# Lecture Notes: Fitting a Nanobody to a Helix-and-Loop Site on an HD Domain Protein

The target is an HD domain-containing protein from Bacillota, and the chain shown may be only one domain of it. HD domains are named for the conserved histidine and aspartate residues that typically bind metal in this family.

Target sequence: MSDAIPGRQDNYREFYRQQLERHFGSDRKRINHALKVLAYAEKIMCGENVSADLRKVITITALLHDVGIKPAEEKYHSSAGNYQEIEGPPVARQIMRQAGEPDPVMERVAYIIGGHHTPSKNDGLDFQIILEADLLVNIEEEQLDQLPGLAAIIAKNFKTAAGTRLATEQYLH

The binder is a nanobody, a single antibody domain that contacts its target mainly through three loops, CDR1, CDR2 and CDR3. Residues in both chains are numbered sequentially.

Starting binder sequence: QVQLVESGGGLVQVGGSLRLSCVVSGSIDGFGRMGWYRQAPGKRREMVADINMFGDTDYAGSVKGRFTISRDNAKKTSYLQMNNVKPEDTGVYYCRLRTDGEYWGQGTQVTVSS

Co-folded model of the target and the binder:
Amino acid sequence: MSDAIPGRQDNYREFYRQQLERHFGSDRKRINHALKVLAYAEKIMCGENVSADLRKVITITALLHDVGIKPAEEKYHSSAGNYQEIEGPPVARQIMRQAGEPDPVMERVAYIIGGHHTPSKNDGLDFQIILEADLLVNIEEEQLDQLPGLAAIIAKNFKTAAGTRLATEQYLH
Amino acid sequence: QVQLVESGGGLVQVGGSLRLSCVVSGSIDGFGRMGWYRQAPGKRREMVADINMFGDTDYAGSVKGRFTISRDNAKKTSYLQMNNVKPEDTGVYYCRLRTDGEYWGQGTQVTVSS
Repeated sequence: MSDAIPGRQDNYREFYRQQLERHFGSDRKRINHALKVLAYAEKIMCGENVSADLRKVITITALLHDVGIKPAEEKYHSSAGNYQEIEGPPVARQIMRQAGEPDPVMERVAYIIGGHHTPSKNDGLDFQIILEADLLVNIEEEQLDQLPGLAAIIAKNFKTAAGTRLATEQYLH
Repeated sequence: QVQLVESGGGLVQVGGSLRLSCVVSGSIDGFGRMGWYRQAPGKRREMVADINMFGDTDYAGSVKGRFTISRDNAKKTSYLQMNNVKPEDTGVYYCRLRTDGEYWGQGTQVTVSS
């Protein structure tokens, strides 16, 4: 629609969606994946009553969490998680600087992106919501709904009440 | 090349108001974070207020409720509305833009007189 207008905190969603599309270009699969992750993250955030500050971090992270894939494939011919974690944070920082985000937001988003394949780095609700949203999308996209042991995977990886409810309703009934 | 030009400084009486403007000229990638800093003689430059492209603001505690930062992204301009000024607001006010780089204006003097 339009560029952001002063005084509107929530119009950052559209800016970062546009940056996601600019970054991936014709790669509709990667763009659609990130948009689905955002959609699930929004449902979980609503159910968990997160603060506006945390909502912003989660929204930016959901849209940008996979931006490391493209440079990883270009540099390493692989999008393995460790390469994504190396390459994603600089791309995300560049985009956030264009919006003028404060350093704490940039640092937090970059931290989550740099660890989203490393479970031991998970240190907060924002990080946890990203992991849950991403897993919901991956189960759908990789057609894992009939995977033996899915109930155990969900029990192990879903910690929020809202995310657990979504996963249970979609996959365990 | 990027230049920042401040205007609106000058002499203002205690309790009065003053509006500073900063226009960014040149080509920049994105909108960045625009802000105002100030420096009194013998003191370090300190943040006064800043604002991102979406209108999210931050203020020094000493100016909260008295100063308002705003921006017009189409005009590449930030504004600092200074109300109920105090003697301690005296100093040189600098416009700052942070994008991939960091840019500063030349500064404009604000002097609060009794």

Structures and outcomes alike are computed, not measured; treat every effect below as a plausible prediction that no experiment has confirmed.

The target site combines helices and a loop. One helical patch offers Asn11, Tyr12, Phe15 and Tyr16, with Ala99 nearby: a largely aromatic surface. Gly100, Glu101 and Pro102 form the loop, while Arg8, Lys56, Arg97 and Asp103 add charge around it.

In the starting model, binder Phe31 and Gly32 in CDR1 make backbone-to-backbone hydrogen bonds with target Gln98. Binder Arg33 hydrogen-bonds to the backbone of Gly100 and packs against Gly100 and Pro102. In CDR2, Asn52 hydrogen-bonds to Glu101, Met53 packs on Phe15 and Ala99, and Phe54 sits against the aromatic patch. Asp56 forms a salt bridge with Lys56 but lies close to the like-charged Glu101. In CDR3, Arg98 pairs with Asp103. Each round below tests one or two replacements against the current lead, meaning the best design so far.

1. M53F in CDR2 and D100I in CDR3, when compared with the starting design, produce much looser predicted binding, so the starting design remains the current lead. Met53 had packed on target Phe15 and Ala99 and shared a backbone hydrogen bond with Ala99; Asp100 only brushed Gln94 and Arg97. With both replacements, the model no longer settles on a reliable placement. Losing an acid near Arg97 may contribute, but the pair cannot be separated.

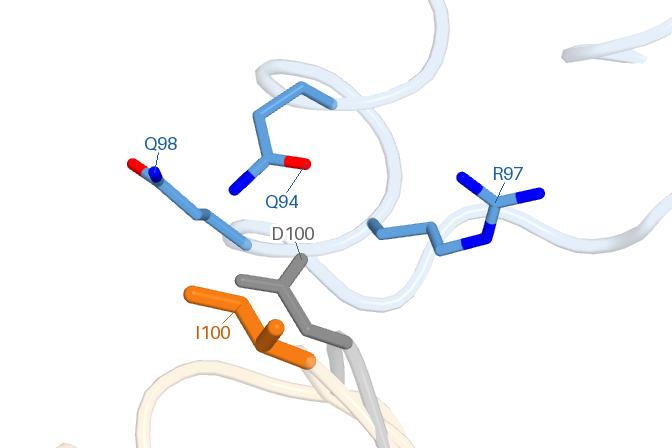
The D100I replacement laid onto the earlier design's pose, with the old side chain in gray, the new one in orange, and target residues Gln94, Arg97 and Gln98 in blue. Each close-up shows one of several predicted models, with close polar atoms joined by dashes; only those that persist from model to model count as bonds in the text.

2. Summary for F31S and G32N, neighbors in CDR1: a large predicted setback, and neither is kept. In the current lead, both residues hold target Gln98 through backbone hydrogen bonds. The variant has no dependable pose, so neither bond can be counted on. Both new side chains are polar, and Asn32 adds bulk where glycine had none; that bulk may disturb the close contact, though the round does not show which replacement matters more.

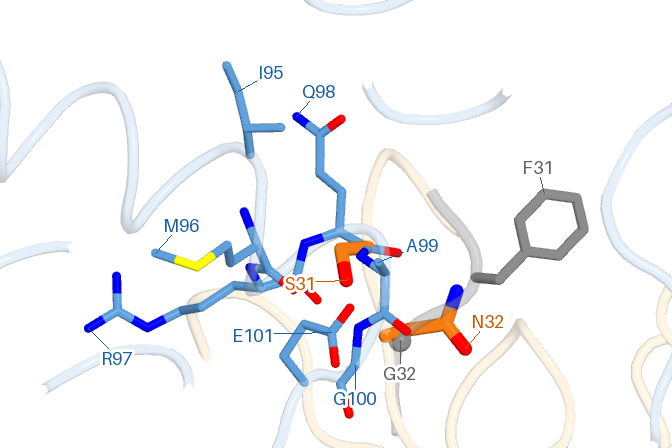
G32N and F31S laid onto the earlier design's pose, beside target residues Gln98, Ala99 and Gly100.

3. G32Y and R33K, also in CDR1, were evaluated for their effect on binding to the target, and the predicted call is strongly unfavorable. The current lead stays unchanged. Gly32 had its backbone bond to Gln98, and Arg33 reached the backbone of Gly100 while packing on Gly100 and Pro102. The variant's placement is uncertain. A likely problem is size, since tyrosine is far larger than glycine, but the lysine replacement arrives with it and may share the blame.

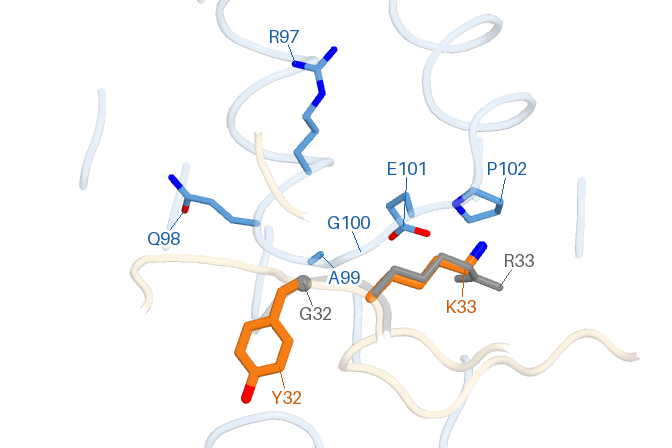
R33K and G32Y laid onto the earlier design's pose, near target residues Gln98, Gly100 and Pro102.

4. D100L, a single replacement in CDR3, is predicted to weaken binding to the target greatly, and it is not carried forward. Asp100 makes only light contact with target Gln94 and Arg97, yet the model loses its confident placement when leucine takes over. A reasonable inference is that a negative charge suits the neighborhood of positively charged Arg97 better than a greasy side chain does.

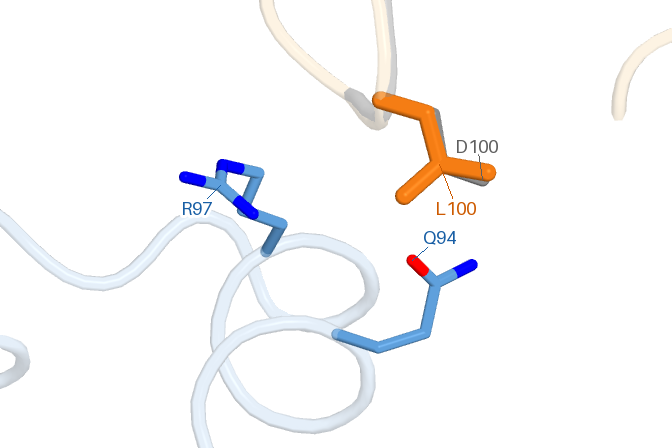
D100L laid onto the earlier design's pose, with target residues Gln94 and Arg97.

5. The D29Y variant's affinity for the target is predicted to have decreased sharply, so the current lead keeps Asp29. This CDR1 residue only grazes target Gln98. Tyrosine swaps a compact acid for a bulky aromatic, and the resulting complex cannot be placed reliably. Size or lost charge could be responsible; the slight original contact does not explain so large a drop.

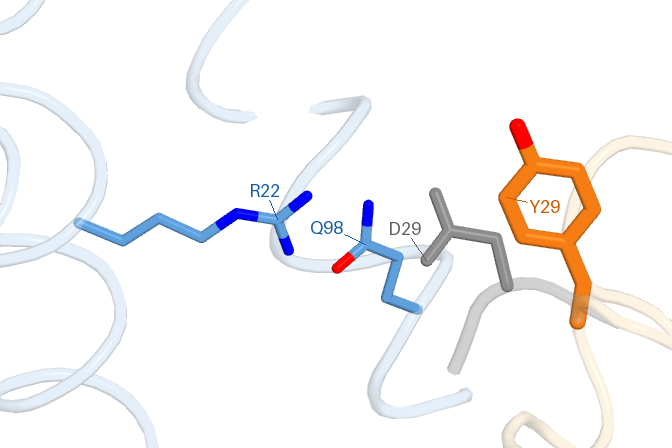
D29Y laid onto the earlier design's pose, with target residues Arg22 and Gln98.

6. When D29S and R33L are introduced together into CDR1 of the current lead, binding to the target is predicted to be greatly weakened, and both are dropped. Asp29 had touched Gln98 lightly, whereas Arg33 had hydrogen-bonded to the backbone of Gly100 and packed on Gly100 and Pro102. No trustworthy pose remains. Leucine cannot form arginine's side-chain hydrogen bond, a plausible cause, although the loss of Asp29's charge is mixed in.

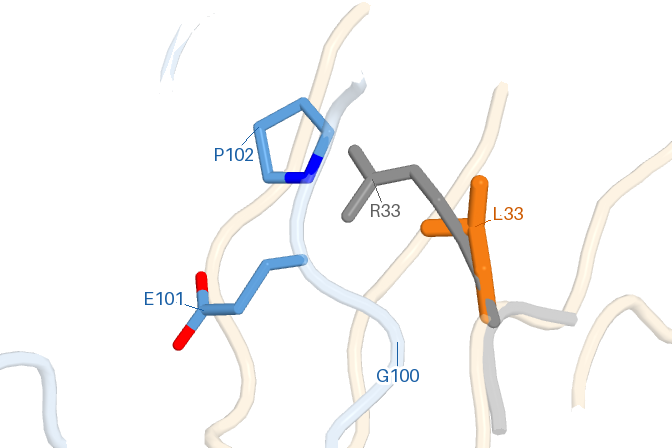
R33L laid onto the earlier design's pose, with target residues Gly100, Glu101 and Pro102.

7. F31P in CDR1, when compared with the current lead, produces tighter predicted binding and is carried forward. Phe31 had made a backbone hydrogen bond with target Gln98; Pro31 merely touches that residue. On contacts alone this looks like a loss, so they do not explain the gain. Proline is a stiff residue and may steady the loop, but that remains a guess.

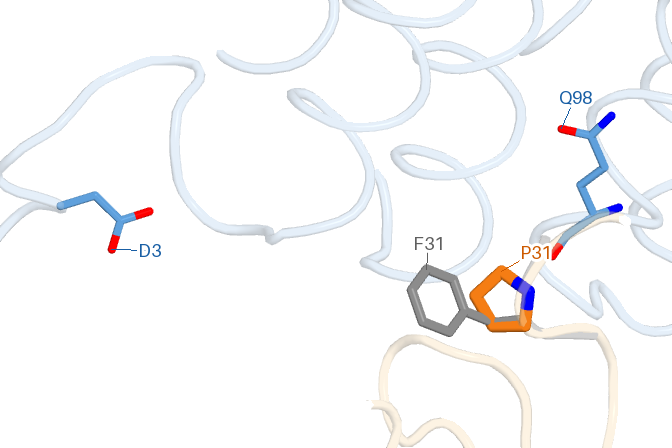
F31P, with target residues Asp3 and Gln98.

8. Summary for T57A in CDR2 and T99V in CDR3: a predicted improvement, and both join Pro31 in the current lead. Position 57 has no lasting target contact before or after. At position 99, threonine lightly touches Arg97, while valine lightly touches both Arg97 and Gln98. Elsewhere, binder Asp56 is no longer close to the like-charged Glu101, which may ease some repulsion. The two replacements came together, so neither can claim the gain.

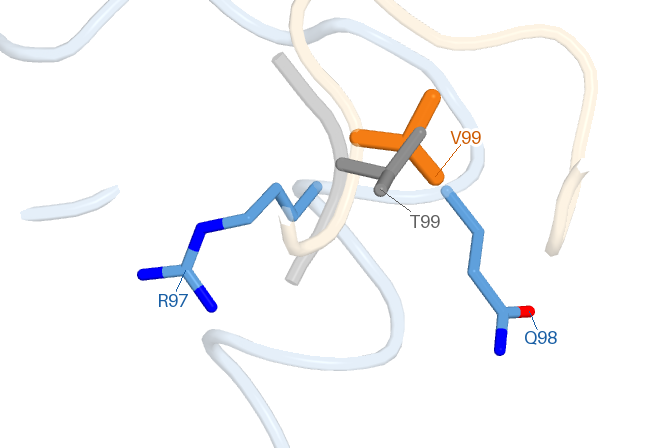
T99V, with target residues Arg97 and Gln98.

9. D56W in CDR2 and V99D in CDR3 were evaluated for their effect on binding to the target, and the predicted call is strongly unfavorable; the current lead is retained. There, Asp56 forms salt bridges with target Arg8 and Lys56, and Val99 lightly touches Arg97 and Gln98. The variant has no secure placement. Tryptophan carries no charge to pair with those two basic residues, a probable cost, though V99D may add its own.

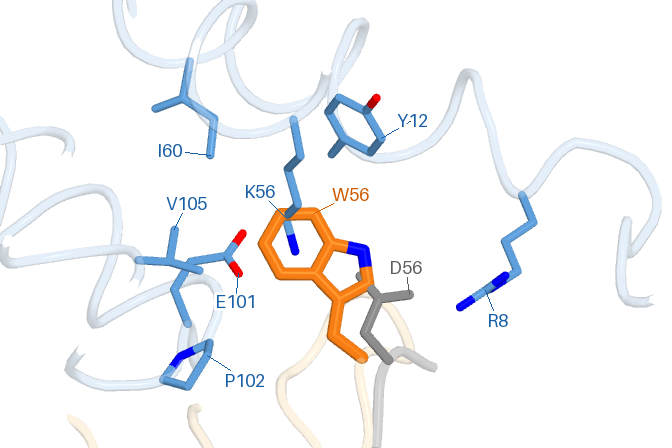
D56W laid onto the earlier design's pose, among target residues Arg8, Tyr12 and Lys56.

10. R33L, now alone in CDR1, is predicted to weaken binding to the target greatly, and the current lead keeps arginine. This time the pose holds, so the contacts can be compared. Leu33 still packs on target Gly100 but loses contact with Pro102 and the hydrogen bond to Gly100's backbone. Asp56 also returns close to Glu101. The missing polar contact is the likeliest reason: a greasy side chain cannot replace it.

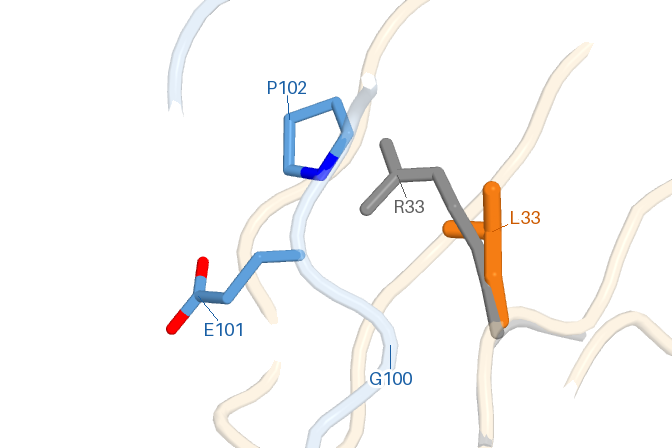
R33L, with target residues Gly100, Glu101 and Pro102.

11. The F54Y variant's affinity for the target is predicted to have decreased sharply, and this CDR2 replacement is not kept. Phe54 packs on target Asn11, Tyr12, Phe15, Tyr16 and Ala99. Tyr54 retains all of these except Tyr16. The two side chains differ by one hydroxyl group, so the added polarity may be poorly tolerated in this largely aromatic patch.

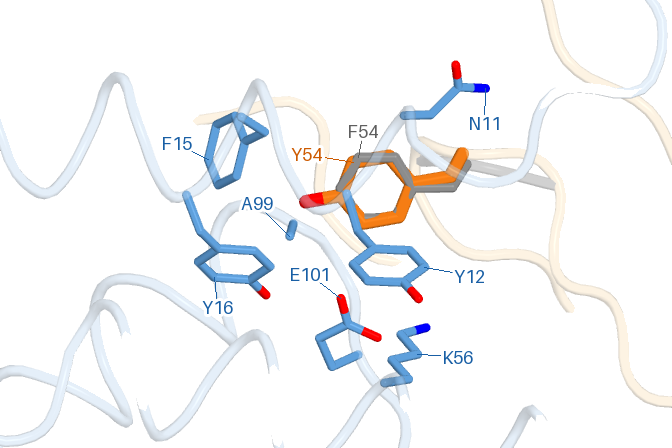
F54Y, among target residues Tyr12, Phe15 and Tyr16.

12. When F54P is introduced into the current lead, binding to the target is predicted to be greatly weakened, and Phe54 stays. Proline is small and has no aromatic ring, so it can offer little of the broad packing that phenylalanine gives against Tyr12, Phe15 and Tyr16. The model finds no pose it can trust, consistent with losing an important anchor.

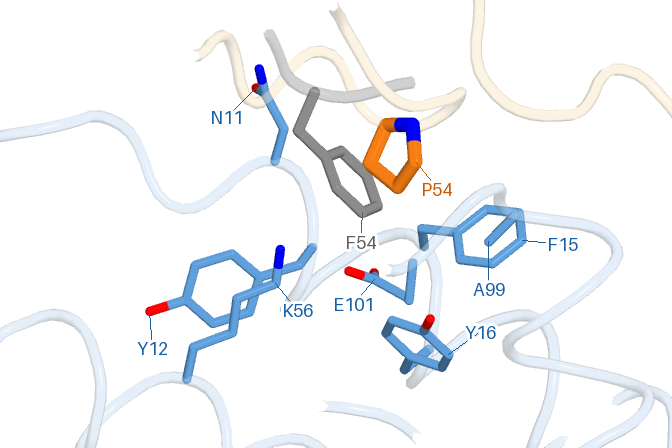
F54P, among target residues Tyr12, Phe15 and Tyr16.

13. R33L in CDR1 and V99T in CDR3, when compared with the current lead, produce much looser predicted binding, and neither is adopted. Leu33 again keeps Gly100 but loses Pro102 and the hydrogen bond to Gly100's backbone. Thr99 touches only Arg97, no longer Gln98, and Asp56 loses its salt bridge with Arg8. Round 10 already showed a large predicted loss from R33L alone, so what V99T adds is unclear.

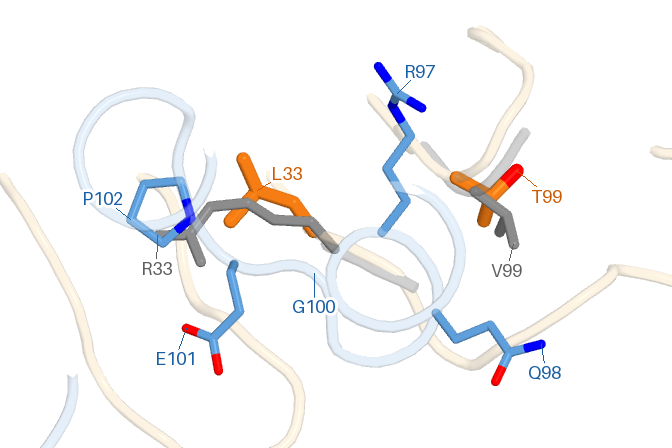
R33L and V99T, with target residues Arg97, Gln98, Gly100 and Pro102.

14. Summary for G32V in CDR1 and F54L in CDR2: a large predicted setback, with the current lead unchanged. Gly32 had its backbone bond to target Gln98, and Phe54 its packing on the aromatic patch. Neither contact can be relied on in the variant. Valine adds bulk and leucine removes a ring, so either could hurt; the round cannot divide the effect.

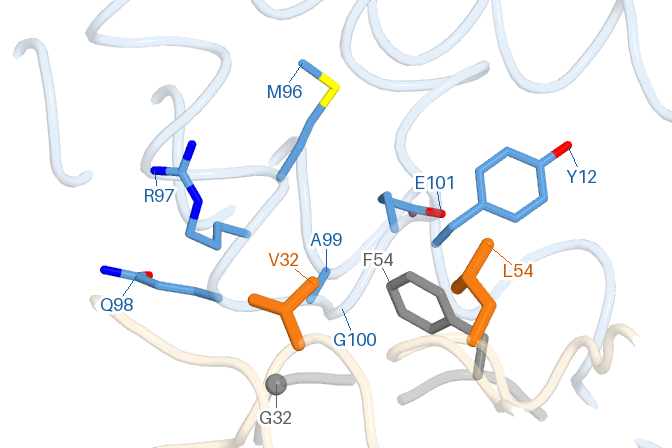
F54L and G32V laid onto the earlier design's pose, near target residues Tyr12, Gln98 and Ala99.

15. P31W in CDR1 and F54W in CDR2 were evaluated for their effect on binding to the target, and the predicted call is unfavorable, so neither is kept. Trp31 regains a backbone hydrogen bond with Gln98, and Trp54 touches the same target residues as Phe54 did. Yet Asn52 loses its hydrogen bond to Glu101. Two bulky side chains may shift the fit, but which one matters is unknown.

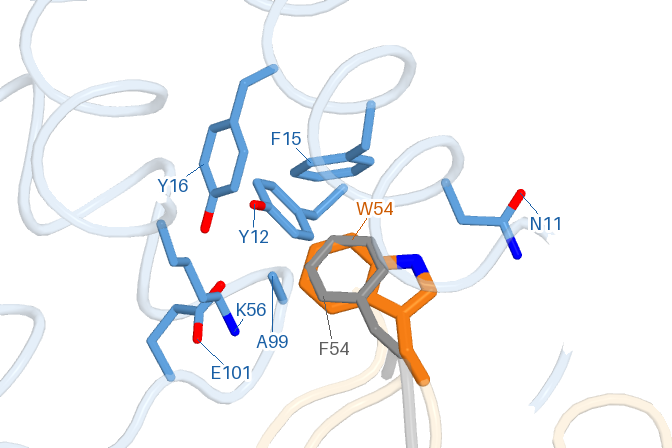
F54W, among target residues Tyr12, Phe15, Tyr16 and Ala99.

16. G30K and R33K, both in CDR1, are predicted to weaken binding to the target greatly, and the current lead stands. Lys30 packs on Gln98, which Gly30 barely reached. Lys33 still packs on Gly100 but loses Pro102 and the hydrogen bond to Gly100's backbone. Asp56 drops its salt bridge with Arg8 and again sits close to Glu101. Keeping a positive charge at position 33 evidently does not preserve arginine's contacts in this pair.

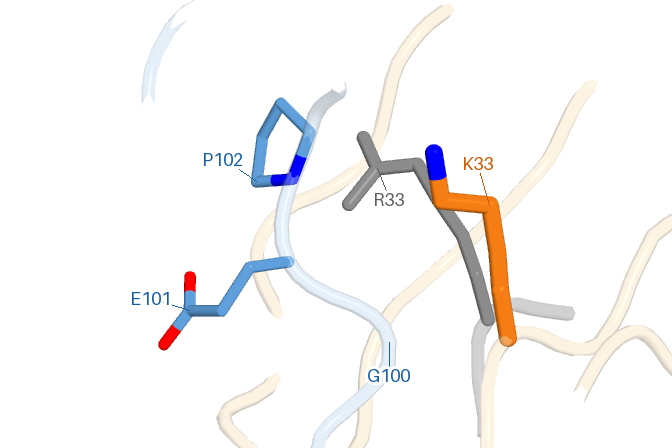
R33K, with target residues Gly100, Glu101 and Pro102.

17. The affinity for the target of the variant carrying G32S in CDR1 and N52G in CDR2 is predicted to have decreased sharply, and both are rejected. Gly32 had bonded to Gln98 through its backbone; Asn52 had packed on Gly100 and hydrogen-bonded to Glu101. The variant has no convincing pose. Glycine at 52 has no side chain to offer Glu101, a likely loss, but G32S confounds the reading.

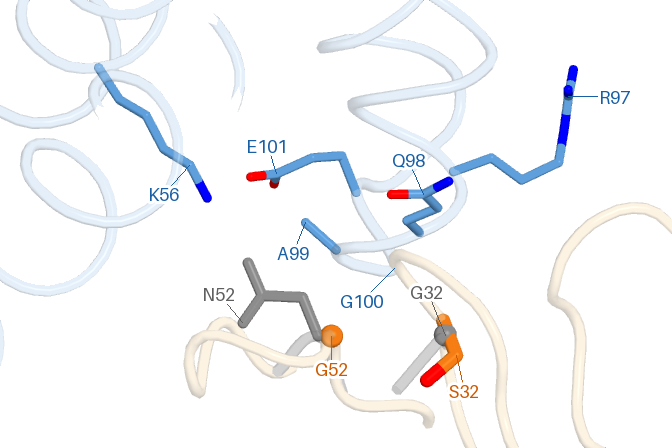
N52G and G32S laid onto the earlier design's pose, near target residues Gln98, Gly100 and Glu101.

The best design is therefore the lead established in round 8, carrying F31P, T57A and T99V. It is predicted to bind far better than the starting design.

Final binder sequence: QVQLVESGGGLVQVGGSLRLSCVVSGSIDGPGRMGWYRQAPGKRREMVADINMFGDADYAGSVKGRFTISRDNAKKTSYLQMNNVKPEDTGVYYCRLRVDGEYWGQGTQVTVSS

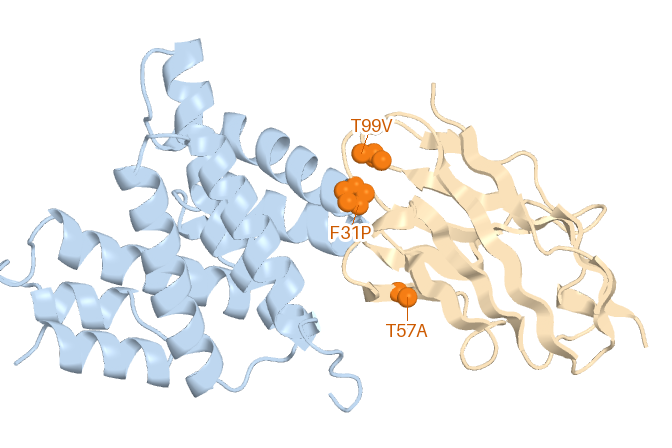
The whole final complex, with the target in pale blue, the binder in pale orange, and the side chains that differ from the start shown as orange spheres.

What does this target want from a binder? The predictions favor a large, nonpolar aromatic at position 54, set against Tyr12, Phe15 and Tyr16. Phenylalanine is the best choice tried: tyrosine and proline each fail alone, while leucine and tryptophan fail only in company. At position 33 they favor arginine, which reaches the backbone of Gly100. Leucine fails alone, and lysine fails in both of its pairings.

Position 32 appears to need glycine beside Gln98. Every larger residue tried there did badly, though always with a partner. Position 31 favors proline, for reasons the contacts leave open. Acids seem to suit positions 29, 56 and 100; at 56 the case rests on salt bridges with Arg8 and Lys56, but its only test was a paired one. Asn52 and Met53 also look worth keeping, again on paired evidence. Arg98, which pairs with Asp103 and in the final model also hydrogen-bonds to Glu101's backbone, was never varied. Alanine at 57 and valine at 99 are favored as a pair, with their separate shares unknown.

Above all, the predictions advise against bulk at position 32, lost polar reach at 33, and added polarity or a lost ring at 54.